The surface this nanobody covers has three main parts: an exposed strand bearing a tryptophan, a greasy patch on a helix, and a scattering of acidic side chains. It belongs to a dinitrogenase iron-molybdenum cofactor biosynthesis domain-containing protein from Campylobacterales.

Target sequence: MKIVTFNELDASFIDDKHTVEHFQSGCSGDAQVVIMDIDTIFDFEENKGTVCADKYISVAVIDDDGDYEAFKNFGIDAWVKAEDLKDLNSLLNLIEKRSLS

Starting nanobody: QVQLQESGGGLVQPGGSLRLSCAASGFTFSRSVMSWVRQAPGEGREWVSGIFSSGGDTDYADSVKGRFTIARDNVKNTLYLLMDSLKSDDTAVYYCAKVHGRLRGEYIPTPGSWGQGTQVTVSS

Predicted structure:
């Protein structure tokens, strides 16, 4: 999948079969998955129209369950706990199978 | 590594009650979203209930709403499932799970974290 990160995320958490770009390093405007955190959600909101494909899944990296309500109010499709990023590919595989036709 | 040990299952008559327990170690239980899932013979795993780290936010499958109560003790690192008004359809092996993410209302269990489970049998 084509993945764009708005937050600082170690690309080693993401399987090599995906193409990963950081938003500020340049984007092709065809992101199928976007990843952000509480510090970068406004950057995502301002730029999603030029970064994202017509069909995409938004993923929030959260530190605390309390942050969930903030992401829910922005209509974010998914979350993963920051402490569990070693298992990020489990979520990405589900997205690829079920949420992108 | 995540270690989960379920207990408290058994044989019970329809309309009966059970309390399941799950002892947790190898992760910060008090900061984790937890869930119960079950697997009936010949079936896939079915999500039953979820609970956020503080214990304030809980969620249930429609099939168990009003009959089951999920709870947690963050001092003892223990997850509970209080099951009332049990039916034959509740017969399954019950597993607790650590949740690492969620996609559009689907709780995503941490890979490789499953315990052996505890058998619940509801039979007259």
């Amino acid at each position: 999948m084509k993945i764009v990160t708005f937050n600082e995320l170690d690309a080693s958490f993401i399987d090599d079969k995906h193409t990963v770009e950081h938003f500020q390093s340049g984007c092709s405007g065809d992101a199928q998955v976007v990843i952000m955190d509480i510090d970068t959600i406004f950057d995502f909101e301002e730029n999603k129209g030029t970064v994202c494909a017509d069909k995409y899944i938004s993923v929030a990296v959260i530190d605390d369950d309390g942050d969930y309500e903030a992401f829910k109010n922005f209509g974010i499709d998914a979350w993963v706990k920051a402490e569990d990023l070693k298992d990020l590919n489990s979520l990405l595989n589900l997205i690829e199978k079920r949420s992108l036709s | 590594q995540v270690q989960l040990q379920e207990s408290g299952g058994g044989l019970v008559q329809p309309g009966g009650s059970l309390r399941l327990s799950c002892a947790a170690s190898g992760f910060t239980f008090s900061r984790s979203v937890m869930s119960w899932v079950r697997q009936a013979p010949g079936e896939g795993r079915e999500w039953v209930s979820g609970i956020f780290s503080s214990g304030g936010d809980t969620d249930y499958a429609d099939s168990v709403k009003g009959r089951f109560t999920i709870a947690r003790d963050n001092v003892k690192n223990t997850l509970y499932l209080l099951m009332d008004s049990l039916k034959s359809d509740d017969t399954a092996v019950y597993y607790c799970a650590k949740v690492h993410g969620r996609l559009r209302g689907e709780y995503i269990p941490t890979p490789g974290s499953w315990g052996q489970g505890t058998q619940v049998t509801v039979s007259s």

Numbering is sequential along each chain, not by an antibody scheme. Of the binder's three recognition loops, CDR1 and CDR2 sit around target D65, Y68 and W79, while CDR3 pairs with the strand and reaches target L91, L94 and I95. All structures and outcomes here are computed, and none comes from an assay. Each variant is built on and compared with the baseline, the best design so far.

## Variant 1: R31→W and K98→H

Problem: Can aromatic rings replace two positive side chains, through R31→W in CDR1 and K98→H in CDR3?

Solution: The pair is predicted to impair binding severely. In the baseline, binder R31 hydrogen-bonds to the backbone of target D63, and binder K98 forms a salt bridge with target D84. A mostly neutral histidine would probably give up that bridge, but the variant has no reliable pose, and neither edit can be singled out.

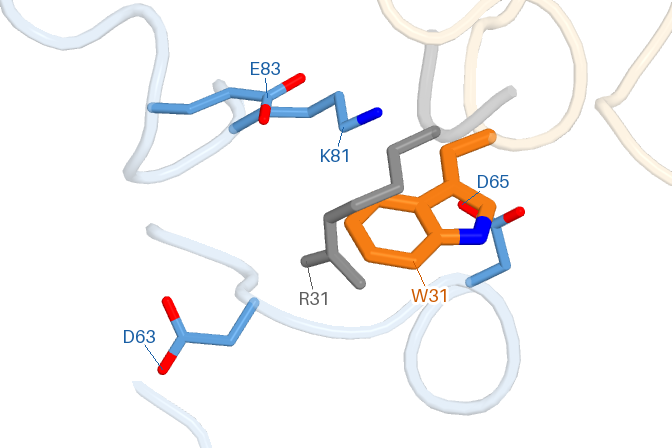
R31→W near target D63, K81 and E83, with the old side chain gray, the new one orange and target residues blue. Only one of the repeated predictions is pictured each time, with dashes for its possible hydrogen bonds; the description keeps to bonds found in a majority of the models.

## Variant 2: G101→L and P111→S

Problem: What happens when CDR3 takes G101→L and P111→S?

Solution: The variant is predicted to bind far worse. Binder G101 originally grazes target W79 and V80, and binder P111 rests on target D87. Replacing a glycine and a proline could reshape the loop, though the new model is too uncertain to tell.

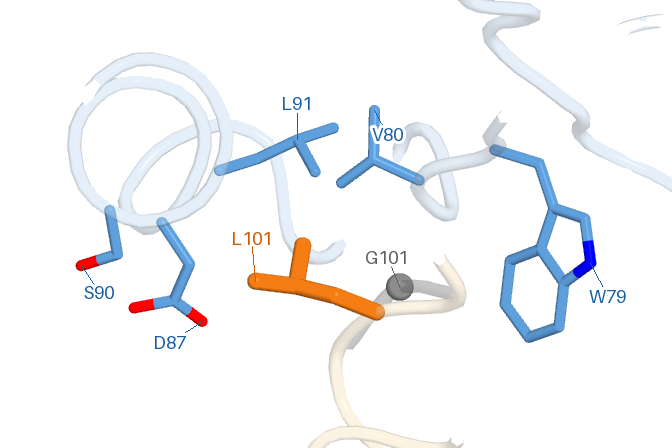
G101→L beside target W79, V80 and L91.

## Variant 3: F52→M

Problem: How does CDR2 respond to F52→M, a flexible chain in place of a ring?

Solution: The edit is predicted to stabilize the complex and enters the baseline. Methionine keeps the packing against target D65 and Y68 and adds target W79, perhaps because it can bend toward that ring. The backbone of binder S54 also gains a hydrogen bond to target D65.

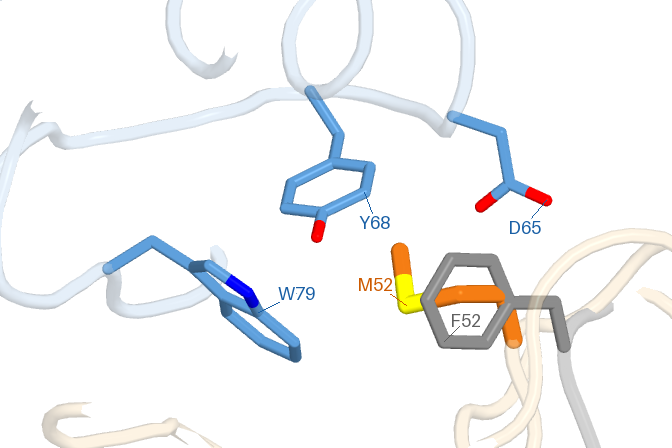
F52→M with target D65, Y68 and W79.

## Variant 4: I108→F

Problem: Does a larger hydrophobic residue, I108→F, suit CDR3?

Solution: The variant is far inferior by the score. Isoleucine nestles against target L91 and L94. A rigid ring may not fit that space, although there is no trustworthy pose to confirm it.

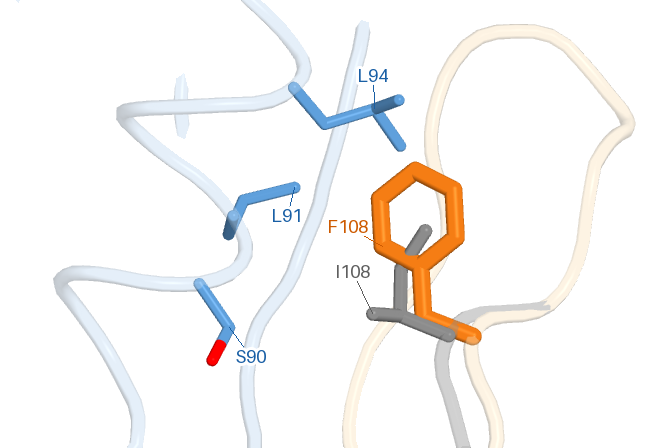
I108→F with target S90, L91 and L94.

## Variant 5: H100→E

Problem: What does a negative charge, H100→E, do in CDR3?

Solution: It is predicted to destabilize the complex greatly. Histidine lies against target D84 and D87 and hydrogen-bonds to target S90. The variant cannot be placed with confidence, but repulsion from the two aspartates is a likely cause.

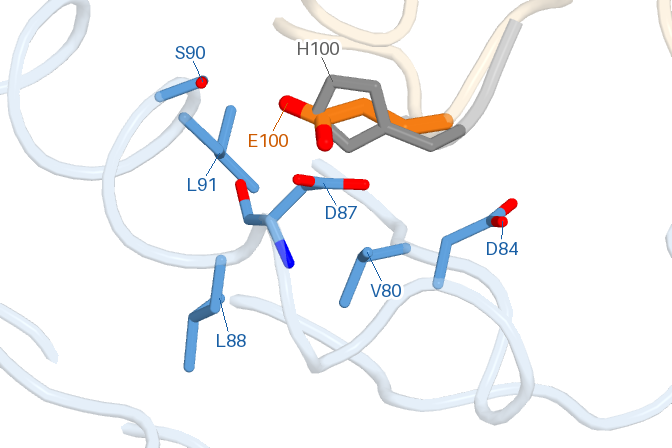
H100→E among target D84, D87 and S90.

## Variant 6: V99→K

Problem: How about a positive charge next door, V99→K?

Solution: This variant is predicted to bind much worse. Valine only brushes target W79 and D84, and lysine yields no dependable pose, so contacts do not explain the drop. A long, charged chain may disturb the base of CDR3.

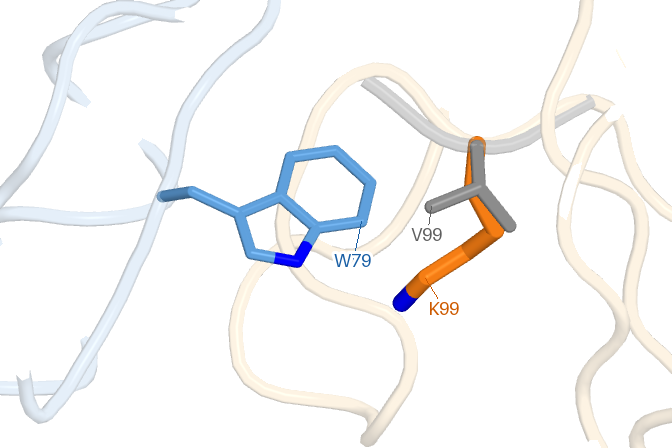
V99→K near target W79, with the variant laid onto the earlier design's pose.

## Variant 7: H100→S and G101→L

Problem: What if bulk shifts along CDR3, with H100→S and G101→L?

Solution: Predicted binding is about unchanged, so the baseline stays. Serine hydrogen-bonds to target D87 but lacks histidine's backbone pairing with target K81. The new leucine reaches target L91, while binder L103 loses target L94. Gains and losses seem to cancel.

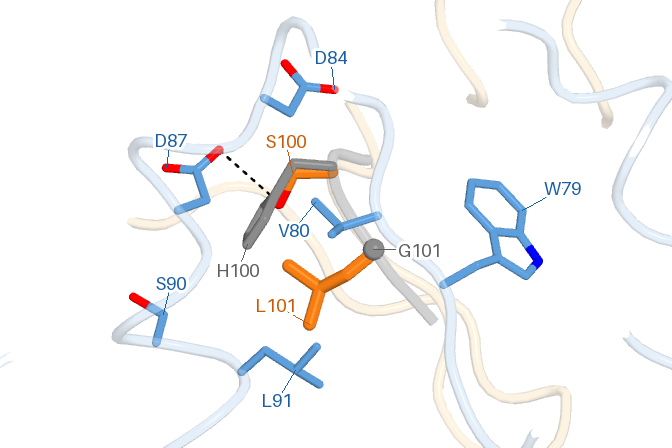
H100→S and G101→L with target D84, D87 and L91.

## Variant 8: H100→F and R102→Y

Problem: How do two aromatic edits in CDR3, H100→F and R102→Y, fare?

Solution: Together they are predicted to improve binding, and both carry forward. Phenylalanine gives up histidine's side-chain hydrogen bonds but extends its packing from target D84 and D87 to S90 and L91. Tyrosine keeps arginine's packing and backbone pairing with target W79, while losing a hydrogen bond to target Y68. Fuller coverage of the helix may explain the gain, though neither edit is tested alone.

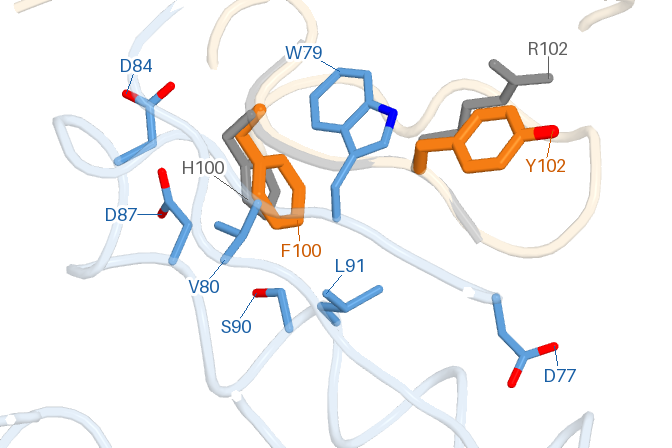
H100→F and R102→Y with target W79, D87, S90 and L91.

## Variant 9: V33→I and F100→V

Problem: What comes of enlarging a CDR1 residue, V33→I, while shrinking one in CDR3, F100→V?

Solution: The result is inferior by the score. Isoleucine stays on target W79 and adds target K81, but valine at binder position 100 falls short of target S90 and L91. That lost reach plausibly outweighs the added contact.

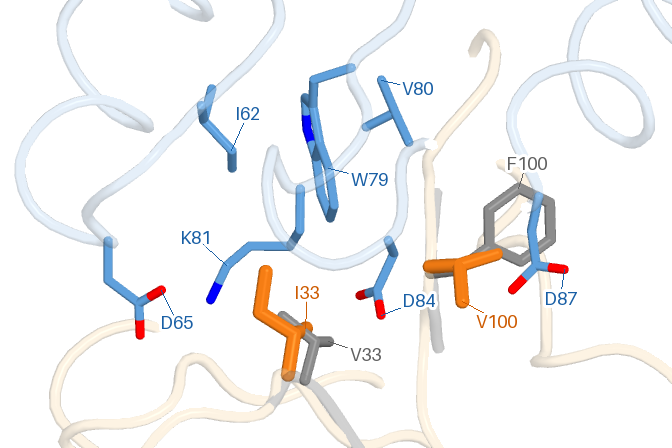
F100→V and V33→I with target W79, K81, D84 and D87.

## Variant 10: S54→N

Problem: Does a longer polar side chain in CDR2, S54→N, matter?

Solution: The variant ties by the score and is not kept. Serine hydrogen-bonds to target D65 through both backbone and side chain, whereas asparagine hardly meets it. Those bonds appear dispensable.

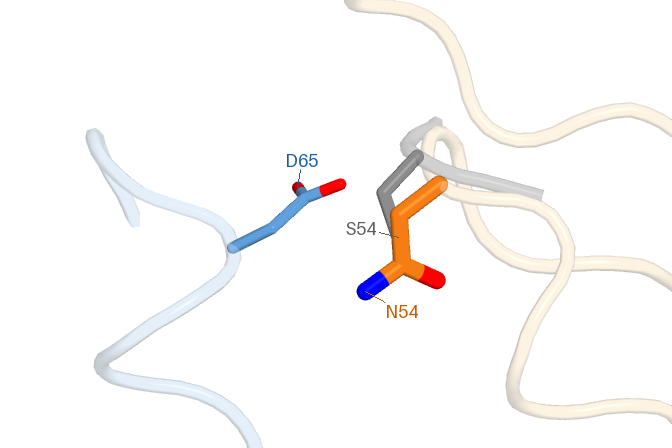
S54→N beside target D65.

## Variant 11: V99→A

Problem: What does trimming a CDR3 side chain, V99→A, do?

Solution: The complex is predicted to be about as stable, and the baseline stands. Alanine loses valine's faint touch on target W79, while binder D59 gains a hydrogen bond to target Y68. Position 99 seems to add little directly, accepting a smaller residue though not lysine.

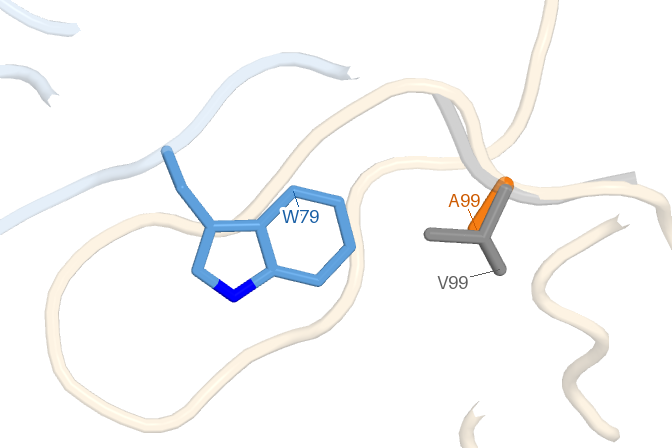
V99→A near target W79.

## Variant 12: F100→Y

Problem: Does adding a hydroxyl in CDR3, F100→Y, change anything?

Solution: The variant is predicted to bind about equally well, so phenylalanine stays. Tyrosine still covers target D84, D87 and L91, trading packing on target S90 for a hydrogen bond to the backbone of target L91. The shared ring is probably what counts.

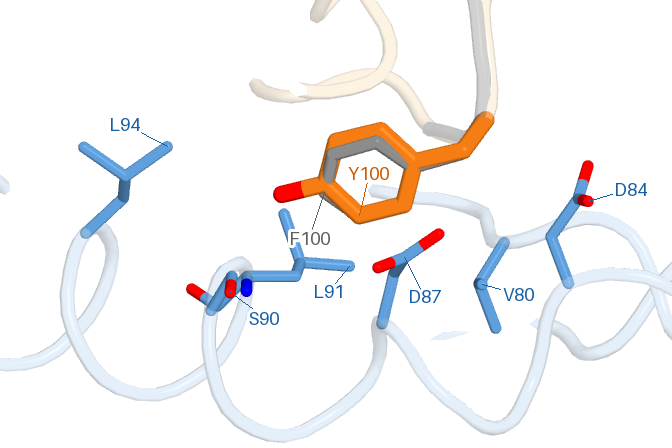
F100→Y with target D84, D87, S90 and L91.

## Variant 13: S53→K and T110→N

Problem: How do S53→K in CDR2 and T110→N in CDR3 work together?

Solution: They are predicted to impair binding sharply. Lysine gains a salt bridge with target D64, and asparagine a hydrogen bond to target D87. However, target D65 loses its hydrogen bonds to the binder's S53 side chain and to binder S54. Since the S54 bonds seem dispensable in variant 10, the small hydroxyl at position 53 may matter more, but the contacts do not settle it.

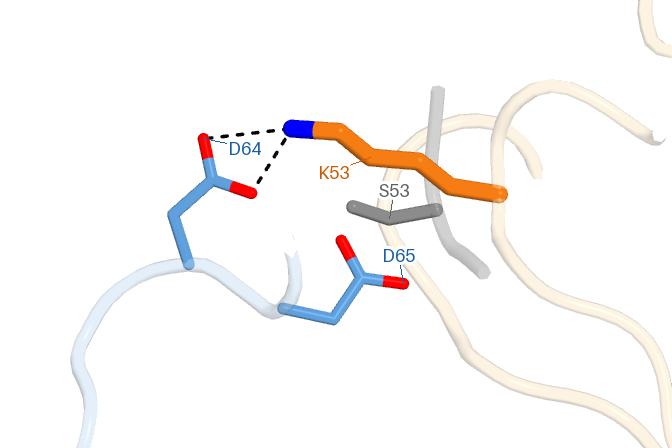
S53→K beside target D64 and D65.

## Variant 14: F100→H and G101→L

Problem: What if histidine returns to CDR3, F100→H, alongside G101→L?

Solution: The combination is predicted to destabilize the complex. Leucine meets target V80 and L91, but histidine holds only target D87, without phenylalanine's broad packing or its backbone pairing with target K81. That pairing also vanishes in variant 7, hinting that leucine displaces the loop.

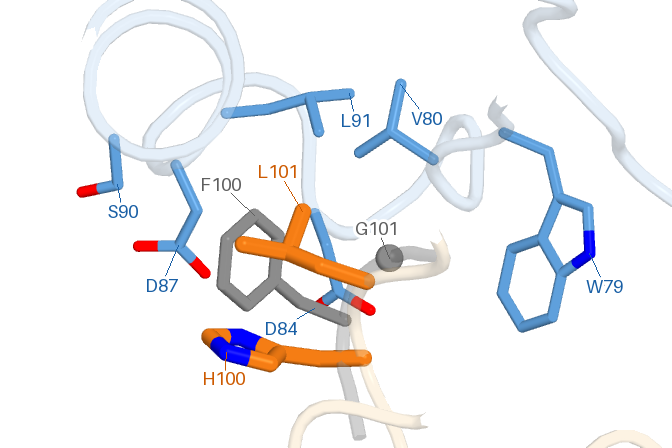
F100→H and G101→L with target V80, D87 and L91.

## Variant 15: K98→H and L103→K

Problem: Can a positive charge move along CDR3, through K98→H and L103→K?

Solution: The variant is predicted to bind far worse. In the baseline, binder K98 pairs with target D84, and binder L103 sits on target L94 and I95. No convincing pose emerges, but losing a salt bridge and pushing a charge into a greasy patch could each be costly.

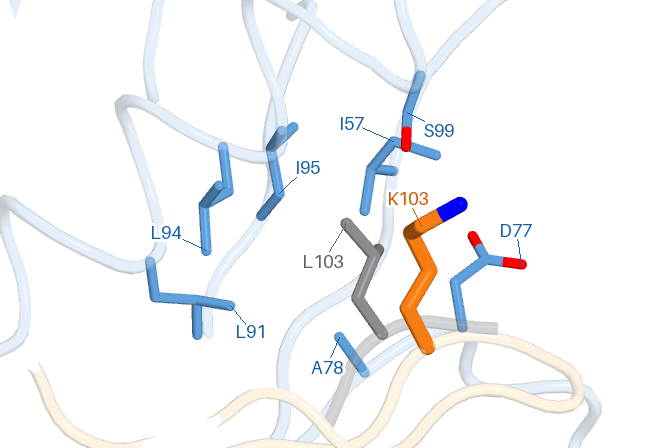
L103→K with target A78, L94 and I95.

## Variant 16: M52→F and Y102→G

Problem: What follows from restoring a ring in CDR2, M52→F, and removing one in CDR3, Y102→G?

Solution: The variant is superior by the score and becomes the baseline. Methionine no longer rests on target W79 by this stage, and phenylalanine recovers that contact. Glycine loses tyrosine's packing on the same tryptophan but keeps the backbone pairing. Binder D59 also gains a hydrogen bond to target Y68 and a salt bridge with target K72. Removing one ring may make room for the other, which would explain the contrast with variant 3.

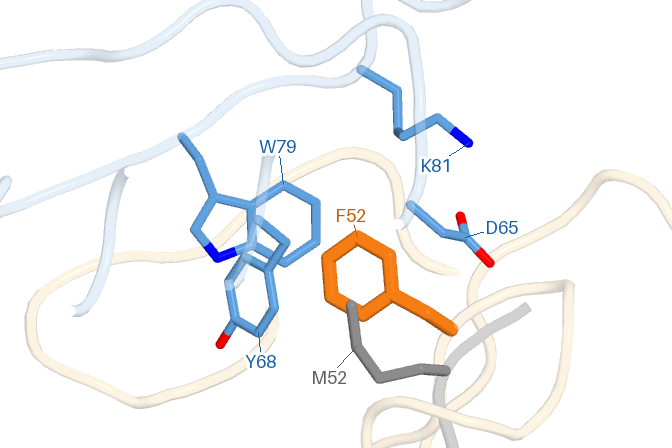
M52→F with target D65, Y68 and W79.

## Variant 17: R104→N and Y107→I

Problem: How does CDR3 handle two smaller residues, R104→N and Y107→I?

Solution: The edits are predicted to impair binding. Asparagine retains backbone pairing with target D77 but cannot replace arginine's salt bridge to it. Isoleucine loses tyrosine's hold on target W79, and binder F52 slips off that ring too. Either edit could be responsible.

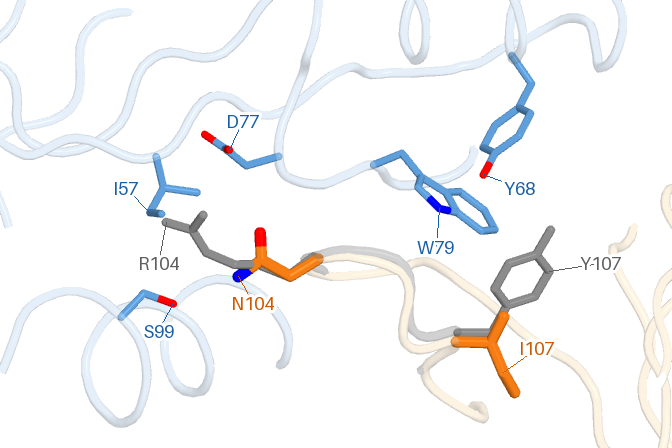
R104→N and Y107→I with target Y68, D77 and W79.

## Variant 18: F100→M and Y107→N

Problem: Can non-aromatic side chains serve in CDR3, with F100→M and Y107→N?

Solution: The variant is predicted to bind worse. Methionine keeps target D84 and D87 but misses S90 and L91, and asparagine only skims target W79, where tyrosine packs. Both rings seem to offer a breadth of contact that their replacements lack.

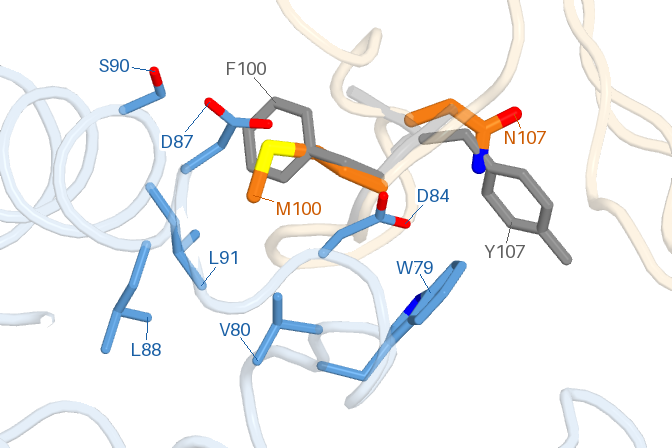
F100→M and Y107→N with target W79, D87, S90 and L91.

## What this target wants

The best design is variant 16, which differs from the start by H100→F and R102→G. It is predicted to bind far better than the start, with moderate confidence in the modelled interface.

Final sequence: QVQLQESGGGLVQPGGSLRLSCAASGFTFSRSVMSWVRQAPGEGREWVSGIFSSGGDTDYADSVKGRFTIARDNVKNTLYLLMDSLKSDDTAVYYCAKVFGGLRGEYIPTPGSWGQGTQVTVSS

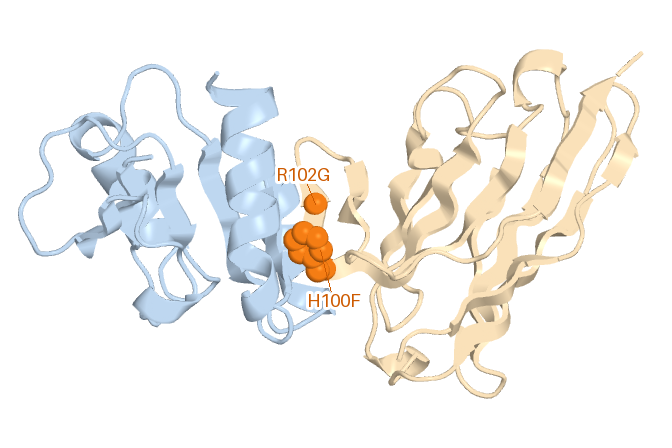
The final complex, with the target pale blue, the binder pale orange and side chains that differ from the start as orange spheres.

The predictions favor a CDR3 whose backbone at positions 100, 102 and 104 pairs with target K81, W79 and D77. Binder position 100 does best with phenylalanine or tyrosine reaching target L91, while position 102 needs no side chain when position 52 is phenylalanine. Aliphatic L103 and I108 on the binder cover the greasy helix, and binder V33, F52 and Y107 surround target W79.

Around this core, the favored design keeps binder S53 hydrogen-bonded to target D65 and matches charges: binder K98 and R104 face target D84 and D77, and binder D59 and E106 face target K72 and R98.

The clearest things to avoid in the binder are glutamate at 100, lysine at 99 and phenylalanine at 108, each tested alone. Paired edits also argue, less directly, against lysine at 53 or 103 and against giving up K98 or Y107.